# Substitutions in a minibinder designed against a Ferrovibrio methyltransferase

The target is an S-adenosyl-L-methionine methyltransferase from Ferrovibrio, or possibly one domain of it.

Target sequence: MSRLDSFIARLSAQRELLNWAIDWVKYREGPVLEIGLGNGRTYDHLRAGLGAERIYAFDRAVNANPLSIPPADRLMLGEFGDSLPGFAARHPGGAAMVHSDVGLGDPEANARQVVQMSGWLPPLMATGALLLSDQKLTHPDLMLQPVPVPIPPERYFIYLKA

Its site combines a helix bearing Trp20 and Trp24, strands carrying Leu130, Met143 to Pro146 and Ile158 to Lys161, and neighboring loops.

The starting design is an 85-residue minibinder that meets this site with two helices.

Starting sequence: DREARRVEQSLEFLKMSSKATNAEKTGHKSVKLKEIRKIEPNPAKGKYDVELDAEVDGKIRTITASVGPNDAQQQLDAIVAELKK

Predicted complex (target, then binder):
């Protein structure tokens, strides 16, 4: 398998999972959170299915394609340790869905981030909300679920909020 | 009962997420999970007996599966095993 083939396979798996999640969350009320804007690729896909007004995107800085930048009132800039608890306080009803795509290349940094995200993400979520995470998280209120579409093992983790 | 509510949440998620995709695992052409009729504790086993309807190849079947409260994959595997019978 070429590096190009591997890249296409990874993006195809991500698209299939996001398409399923978009269809799932259409029938539910509440905001949708995009944790990690990055280049804006997954944000752009989510807004095409759900509308930009429903999605709050979180990042430290704007590095996205100019055509994929969220509206200013839907773009939560800052360190996650500030912006995520701040969002939870302002939105006590909780999000319907969270997509977290924040993995780092450094294993030690990833391990620390996993601990932090495990604490920060569940308070954002309404009971019954869905979490799509590129990292395996641990929290007593996050119930790990079978992945609903065919993807490579351990590529994404799906949780339901108790 | 918090555990029973967790079982119910996971089963409702499976019902909505596993319609056509369950068929391959059961050996049938079409499987759709339908109504969850009841969830009863089984203290002797530390599990729950779940009665639910499934539409299997166009016909409704009622099945009972024994499921744990903390393992959604085990819950799915138990349902698939009953549908294979």
């Amino acid at each position: 398998m070429s590096r190009l083939d591997s890249f296409i396979a990874r993006l195809s798996a991500q698209r299939e999972l996001l398409n399923w999640a978009i269809d799932w969350v259409k029938y539910r009320e509440g905001p949708v959170l995009e944790i990690g804007l990055g280049n804006g690729r997954t944000y752009d896909h989510l807004r095409a299915g759900l509308g930009a007004e429903r999605i709050y995107a979180f990042d430290r800085a704007v590095n996205a394609n100019p055509l994929s930048i969220p509206p200013a009132d839907r773009l939560m800039l800052g360190e996650f340790g500030d912006s995520l608890p701040g969002f939870a306080a302002r939105h006590p009803g909780g999000a319907a869905m969270v997509h977290s795509d924040v993995g780092l290349g450094d294993p030690e940094a990833n391990a620390r981030q996993v601990v932090q995200m495990s604490g920060w993400l569940p308070p954002l979520m309404a009971t019954g909300a869905l979490l799509l995470s590129d990292q395996k998280l641990t929290h007593p209120d996050l119930m790990l679920q079978p992945v609903p579409v065919p993807i490579p093992p351990e590529r994404y983790f799906i949780y339901l909020k108790a | 009962d918090r555990e029973a509510r967790r079982v119910e949440q996971s089963l409702e998620f499976l019902k909505m997420s596993s319609k056509a995709t369950n068929a391959e695992k059961t050996g049938h052409k079409s499987v759709k999970l339908k109504e969850i009729r009841k969830i009863e504790p089984n203290p002797a086993k530390g599990k729950y007996d779940v009665e639910l309807d499934a539409e299997v190849d166009g016909k409704i079947r009622t099945i009972t599966a024994s499921v744990g409260p903390n393992d959604a994959q085990q819950q799915l595997d138990a349902i698939v095993a009953e549908l294979k019978k």

All structures and binding changes described here are computed, and none is measured. Each trial modifies the parent sequence, meaning the best design so far, and is compared with it.

## Trial 1. S17Y and Q73Y

With S17Y and Q73Y, predicted binding goes down. Binder Ser17 (helix 1) and Gln73 (helix 2) only graze the target. Tyr17 packs against target Pro146 and Pro148, Tyr73 lies along Leu144 to Pro146, and each forms a hydrogen bond to the target backbone. Binder Met16 also gains contact with target Trp24. These added contacts do not explain the decline, and the pair is dropped.

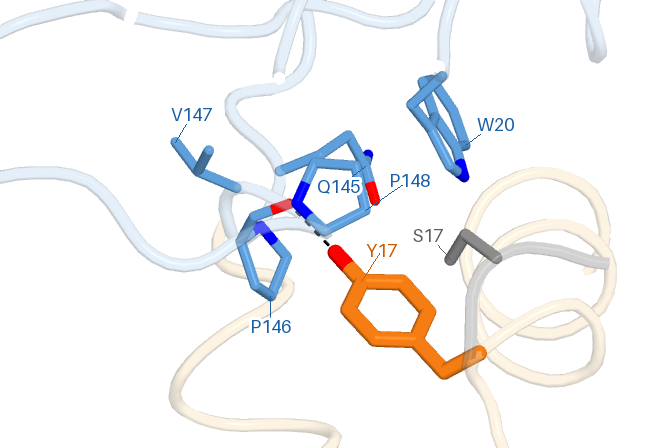
S17Y near target Trp20, Pro146 and Pro148, with the old side chain gray, the new one orange and target residues blue. Dashes in these pictures mark polar contacts in a single prediction; the description keeps to bonds found in a majority of the models.

## Trial 2. Q9Y and A72V

When Q9Y and A72V are present, the binder's hold is predicted to loosen sharply. In the parent, Gln9 (helix 1) rests on target Met143 and hydrogen-bonds to the Lys161 backbone, while Ala72 (helix 2) sits against target Gln145. The variant cannot be placed reliably and is discarded. Either larger side chain might crowd the strands.

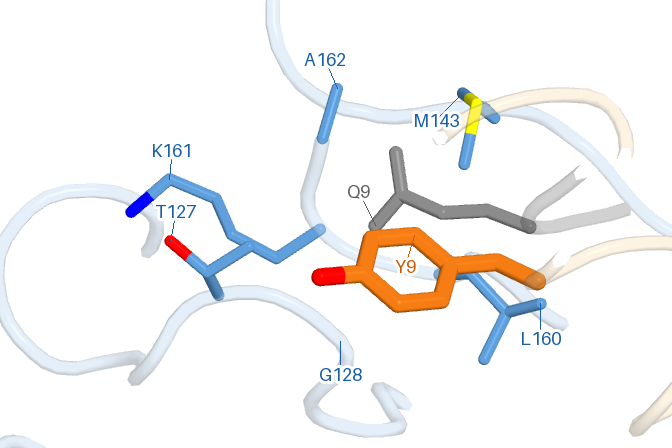
Q9Y near target Met143, Leu160 and Lys161.

## Trial 3. R6T

The R6T mutant shows diminished predicted binding. Arg6, early in binder helix 1, forms a salt bridge with target Asp141, hydrogen-bonds to the Pro140 backbone and contacts Met143 and Ala162. The short, neutral threonine keeps only Ala162. New contacts from binder Phe13 and Met16 apparently fail to compensate, so Arg6 stays.

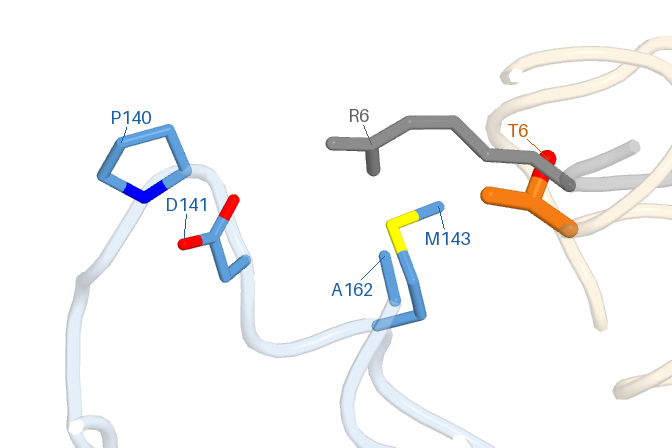
R6T near target Pro140, Asp141, Met143 and Ala162.

## Trial 4. F13L and L76D

The variant with F13L and L76D is predicted to perform far worse than the parent sequence. Binder Phe13 (helix 1) nestles among target Trp20, Leu130, Gln145 and Leu160, and binder Leu76 (helix 2) covers target Pro146. No dependable binding mode emerges. Losing the aromatic ring or placing a charge against proline could each be responsible, and neither substitution is kept.

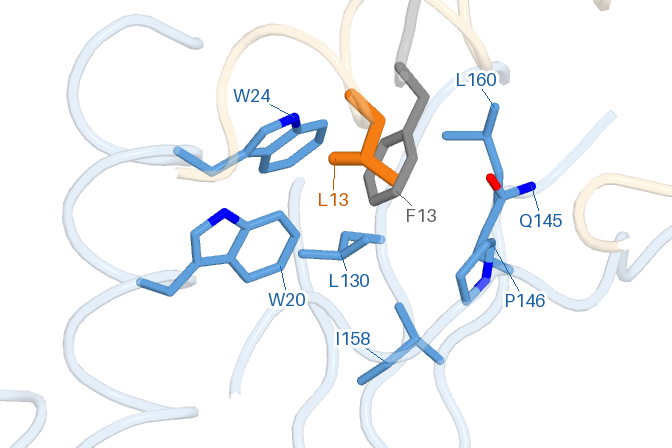
F13L near target Trp20, Leu130, Gln145 and Leu160.

## Trial 5. Q9E

With Q9E, predicted binding falls steeply. The variant's position on the target is uncertain. Glutamate matches binder Gln9 in size but cannot donate a hydrogen bond, and it would bring a charge against the nonpolar target Met143, which plausibly carries a cost. The parent is unchanged.

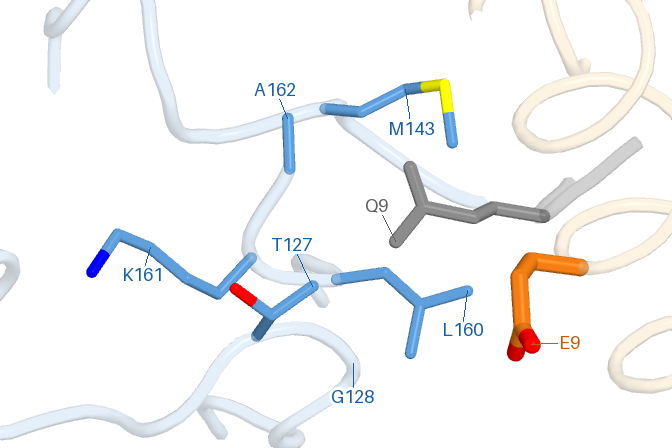
Q9E near target Met143 and Lys161.

## Trial 6. M16E

Provided M16E is present, the binder's hold is expected to tighten. Met16, in binder helix 1, only brushes target Trp24 and Arg28. Glutamate accepts a hydrogen bond from the tryptophan and forms a salt bridge with the arginine, so the gain likely comes from giving both a polar partner. M16E enters the parent sequence.

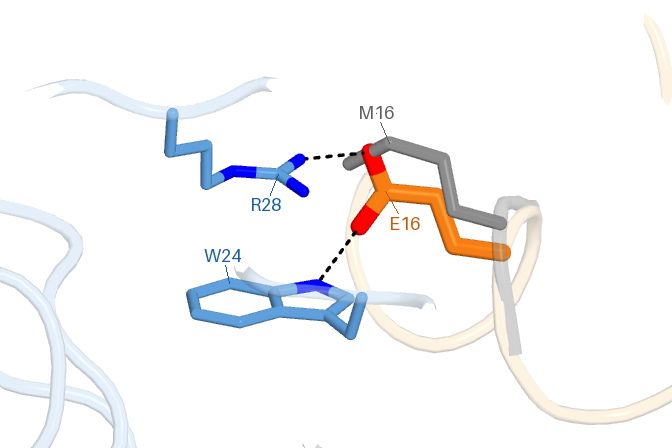
M16E near target Trp24 and Arg28.

## Trial 7. F13Y

The F13Y mutant has greatly diminished predicted binding. Binder Phe13 contacts target Trp20, Leu130, Gln145, Ile158 and Leu160 in the current parent, whereas the tyrosine variant yields no trustworthy complex. This mostly nonpolar pocket may lack room or a partner for the added hydroxyl. Phe13 is retained.

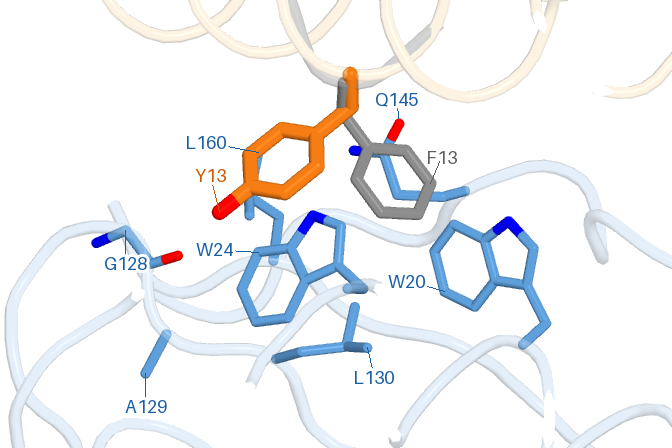
F13Y overlaid on the parent pose, near target Trp20, Gly128, Leu130 and Leu160.

## Trial 8. S18L

The S18L variant performs on par with the parent sequence in the prediction. Neither serine nor leucine at this helix 1 position makes lasting contact with the target, consistent with the neutral result. The substitution is not adopted in this trial.

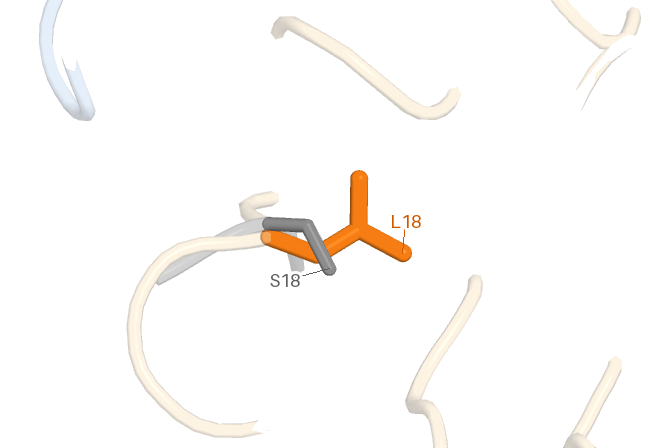
S18L, with no target residue close enough to be drawn.

## Trial 9. S10D and E16L

With S10D and E16L, computed binding drops sharply. In the parent, Ser10 (helix 1) hydrogen-bonds to target Gln145, and Glu16 engages target Trp24 and Arg28. The variant has no reliable placement and is discarded. Leucine cannot form glutamate's polar bonds, but the similarly nonpolar Met16 is tolerated in the starting design, so S10D may well contribute.

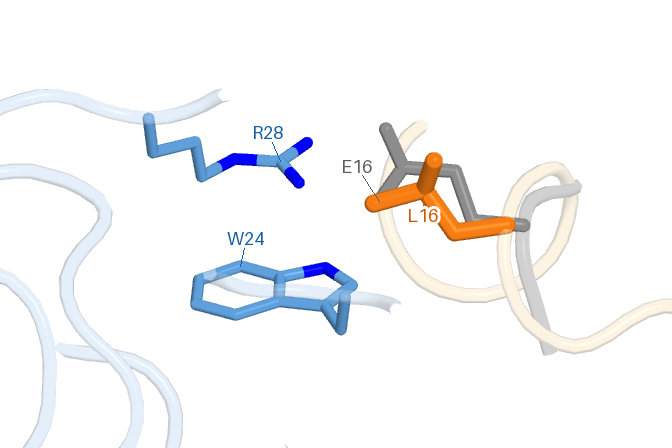
E16L overlaid on the parent pose, near target Trp24 and Arg28.

## Trial 10. E16Q and S17D

When E16Q and S17D are present, the predicted hold loosens greatly. No credible arrangement of the complex is found. Glutamine removes the charge that pairs binder Glu16 with target Arg28, while aspartate adds one where binder Ser17 now lies against target Trp20 and Pro148. The effects cannot be separated, and both substitutions are dropped.

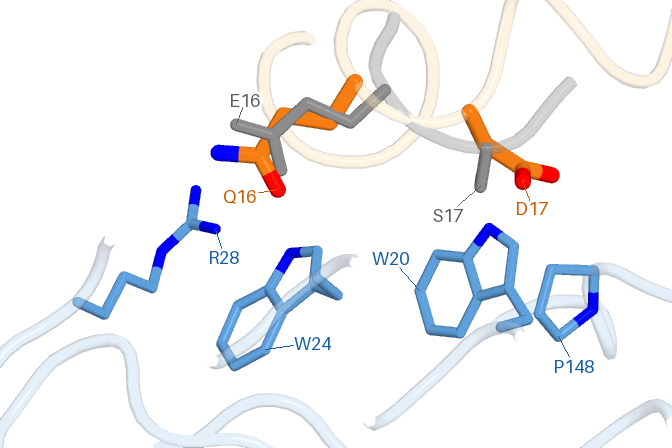
E16Q and S17D overlaid on the parent pose, near target Trp20, Trp24, Arg28 and Pro148.

## Trial 11. E16D

In the E16D mutant, predicted binding is severely diminished. The variant cannot be positioned with confidence, although it keeps the negative charge. Aspartate is one methylene shorter and may fail to reach target Trp24 and Arg28. It also favors helices less than glutamate or methionine does. Binder Glu16 stays.

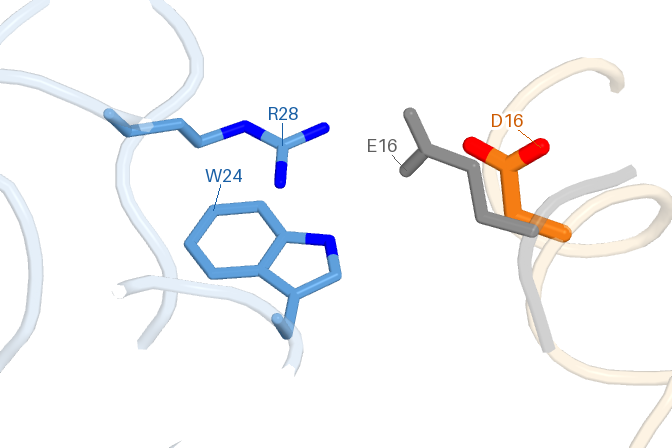
E16D near target Trp24 and Arg28.

## Trial 12. S10H and Q73M

The variant with S10H and Q73M is predicted to perform far worse than the parent sequence. Binder Ser10 hydrogen-bonds to target Gln145, and binder Gln73 rests on target Pro146 in this parent. The variant's binding mode is unresolved. Histidine may be too bulky for the serine's place, but Q73M could also be the cause. Neither is kept.

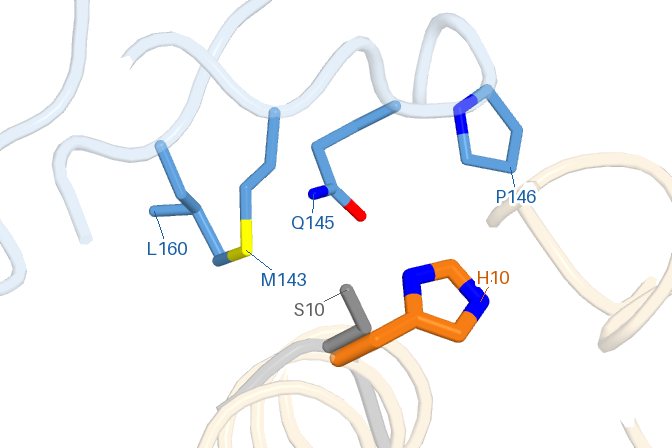
S10H near target Met143, Gln145, Pro146 and Leu160.

## Trial 13. Q9L

With Q9L, predicted binding goes up. Leucine gives up binder Gln9's hydrogen bond to the target Lys161 backbone but keeps the contact with Met143. That bond is therefore dispensable, and a nonpolar side chain appears to suit the methionine better. Q9L is carried forward.

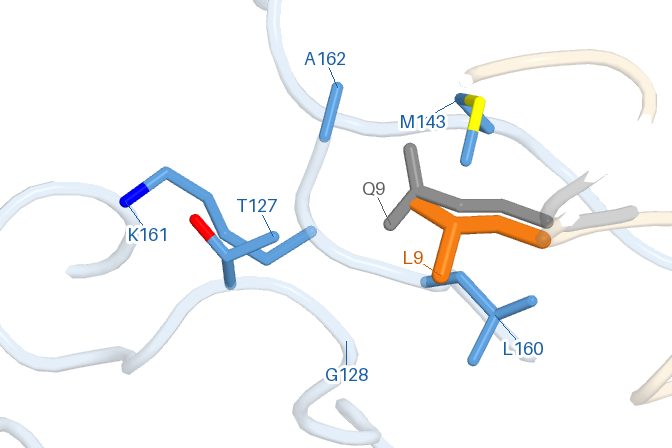
Q9L near target Met143, Leu160 and Lys161.

## Trial 14. S18L and K19N

Provided S18L and K19N are present, the hold is predicted to tighten. Neither original helix 1 residue contacts the target consistently, nor does Leu18, while Asn19 only skims target Val147, Pro148 and Val149. The neutral result for S18L in trial 8 points toward K19N, but that trial has a different parent and K19N is never tested alone. Both join the parent sequence.

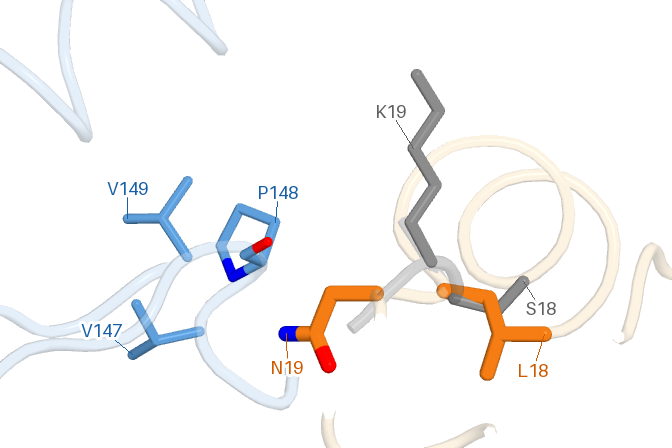
S18L and K19N near target Val147, Pro148 and Val149.

## Trial 15. N22I

The N22I mutant shows enhanced predicted binding. Binder position 22, in helix 1, has no persistent target contact before or after. Elsewhere, binder Leu18 gains packing against target Pro148, and binder Glu16 loses its packing against target Trp24. The benefit may be indirect, perhaps through a shift of the helix. N22I is retained.

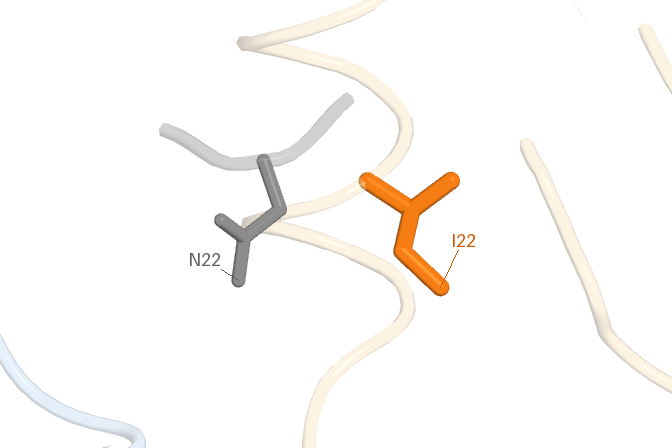
N22I, with no target residue close enough to be drawn.

## Trial 16. F13Q

The F13Q variant is predicted to perform far worse than the parent sequence. Glutamine forms a hydrogen bond with target Trp24 and contacts it and Leu160, but loses binder Phe13's contacts with target Trp20, Leu130 and Gln145. A polar bond seems a poor exchange for a ring that fills the pocket. Phe13 stays.

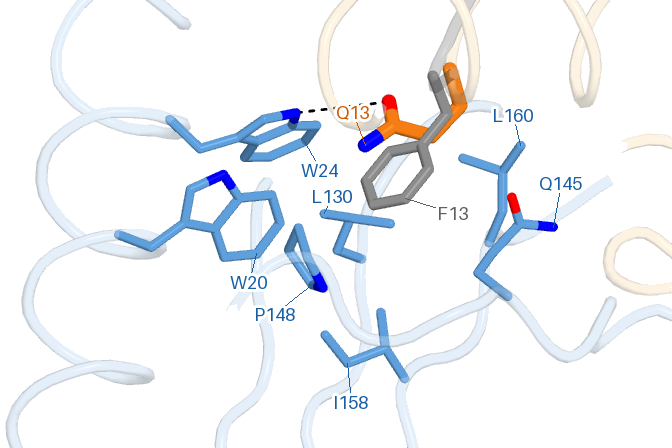
F13Q near target Trp20, Trp24, Leu130 and Leu160.

## Trial 17. L9E

With L9E, predicted binding goes down. Glutamate still lies against target Met143, as binder Leu9 does, so the likely cost is a charge beside a nonpolar surface. This agrees in direction with trial 5, although here the complex remains defined. Leu9 is kept.

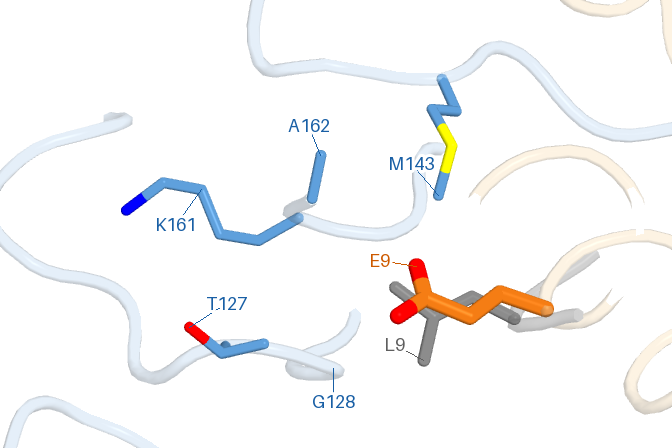
L9E near target Met143, Lys161 and Ala162.

## Final design and interface preferences

The best design is that of trial 15, carrying Q9L, M16E, S18L, K19N and N22I. Its predicted binding is far better than that of the starting design, and its interface is modelled with confidence.

Final sequence: DREARRVELSLEFLKESLNATIAEKTGHKSVKLKEIRKIEPNPAKGKYDVELDAEVDGKIRTITASVGPNDAQQQLDAIVAELKK

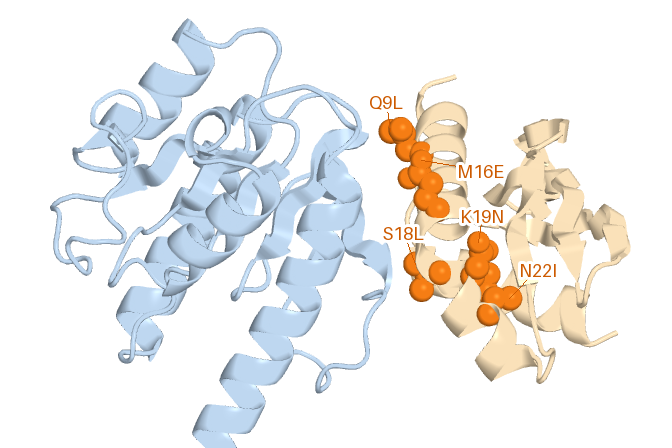
The final complex, with the target pale blue, the binder pale orange and side chains that differ from the start as orange spheres.

The predictions favor a binder whose helix 1 places phenylalanine at position 13, among target Trp20, Leu130, Gln145 and Leu160. On one side, they favor leucine at 9 against target Met143 and arginine at 6 reaching the target Pro140 backbone, although its salt bridge with Asp141 is absent from the final model. On the other side, they favor glutamate at 16, paired with target Arg28.

Binder Ser10 and Ala72 meet target Gln145, while binder Leu14, Ser17, Leu18 and Leu76 cover target Pro146 and Pro148. These contacts suggest small or nonpolar side chains, although none is shown individually to be required. Binder Asn19 and Ile22 accompany predicted gains without a clear direct role.

The predictions disfavor tyrosine or glutamine at binder position 13, glutamate at 9, threonine at 6 and aspartate at 16. Paired substitutions also suggest caution with added bulk or negative charge at binder positions 10, 17, 72, 73 and 76.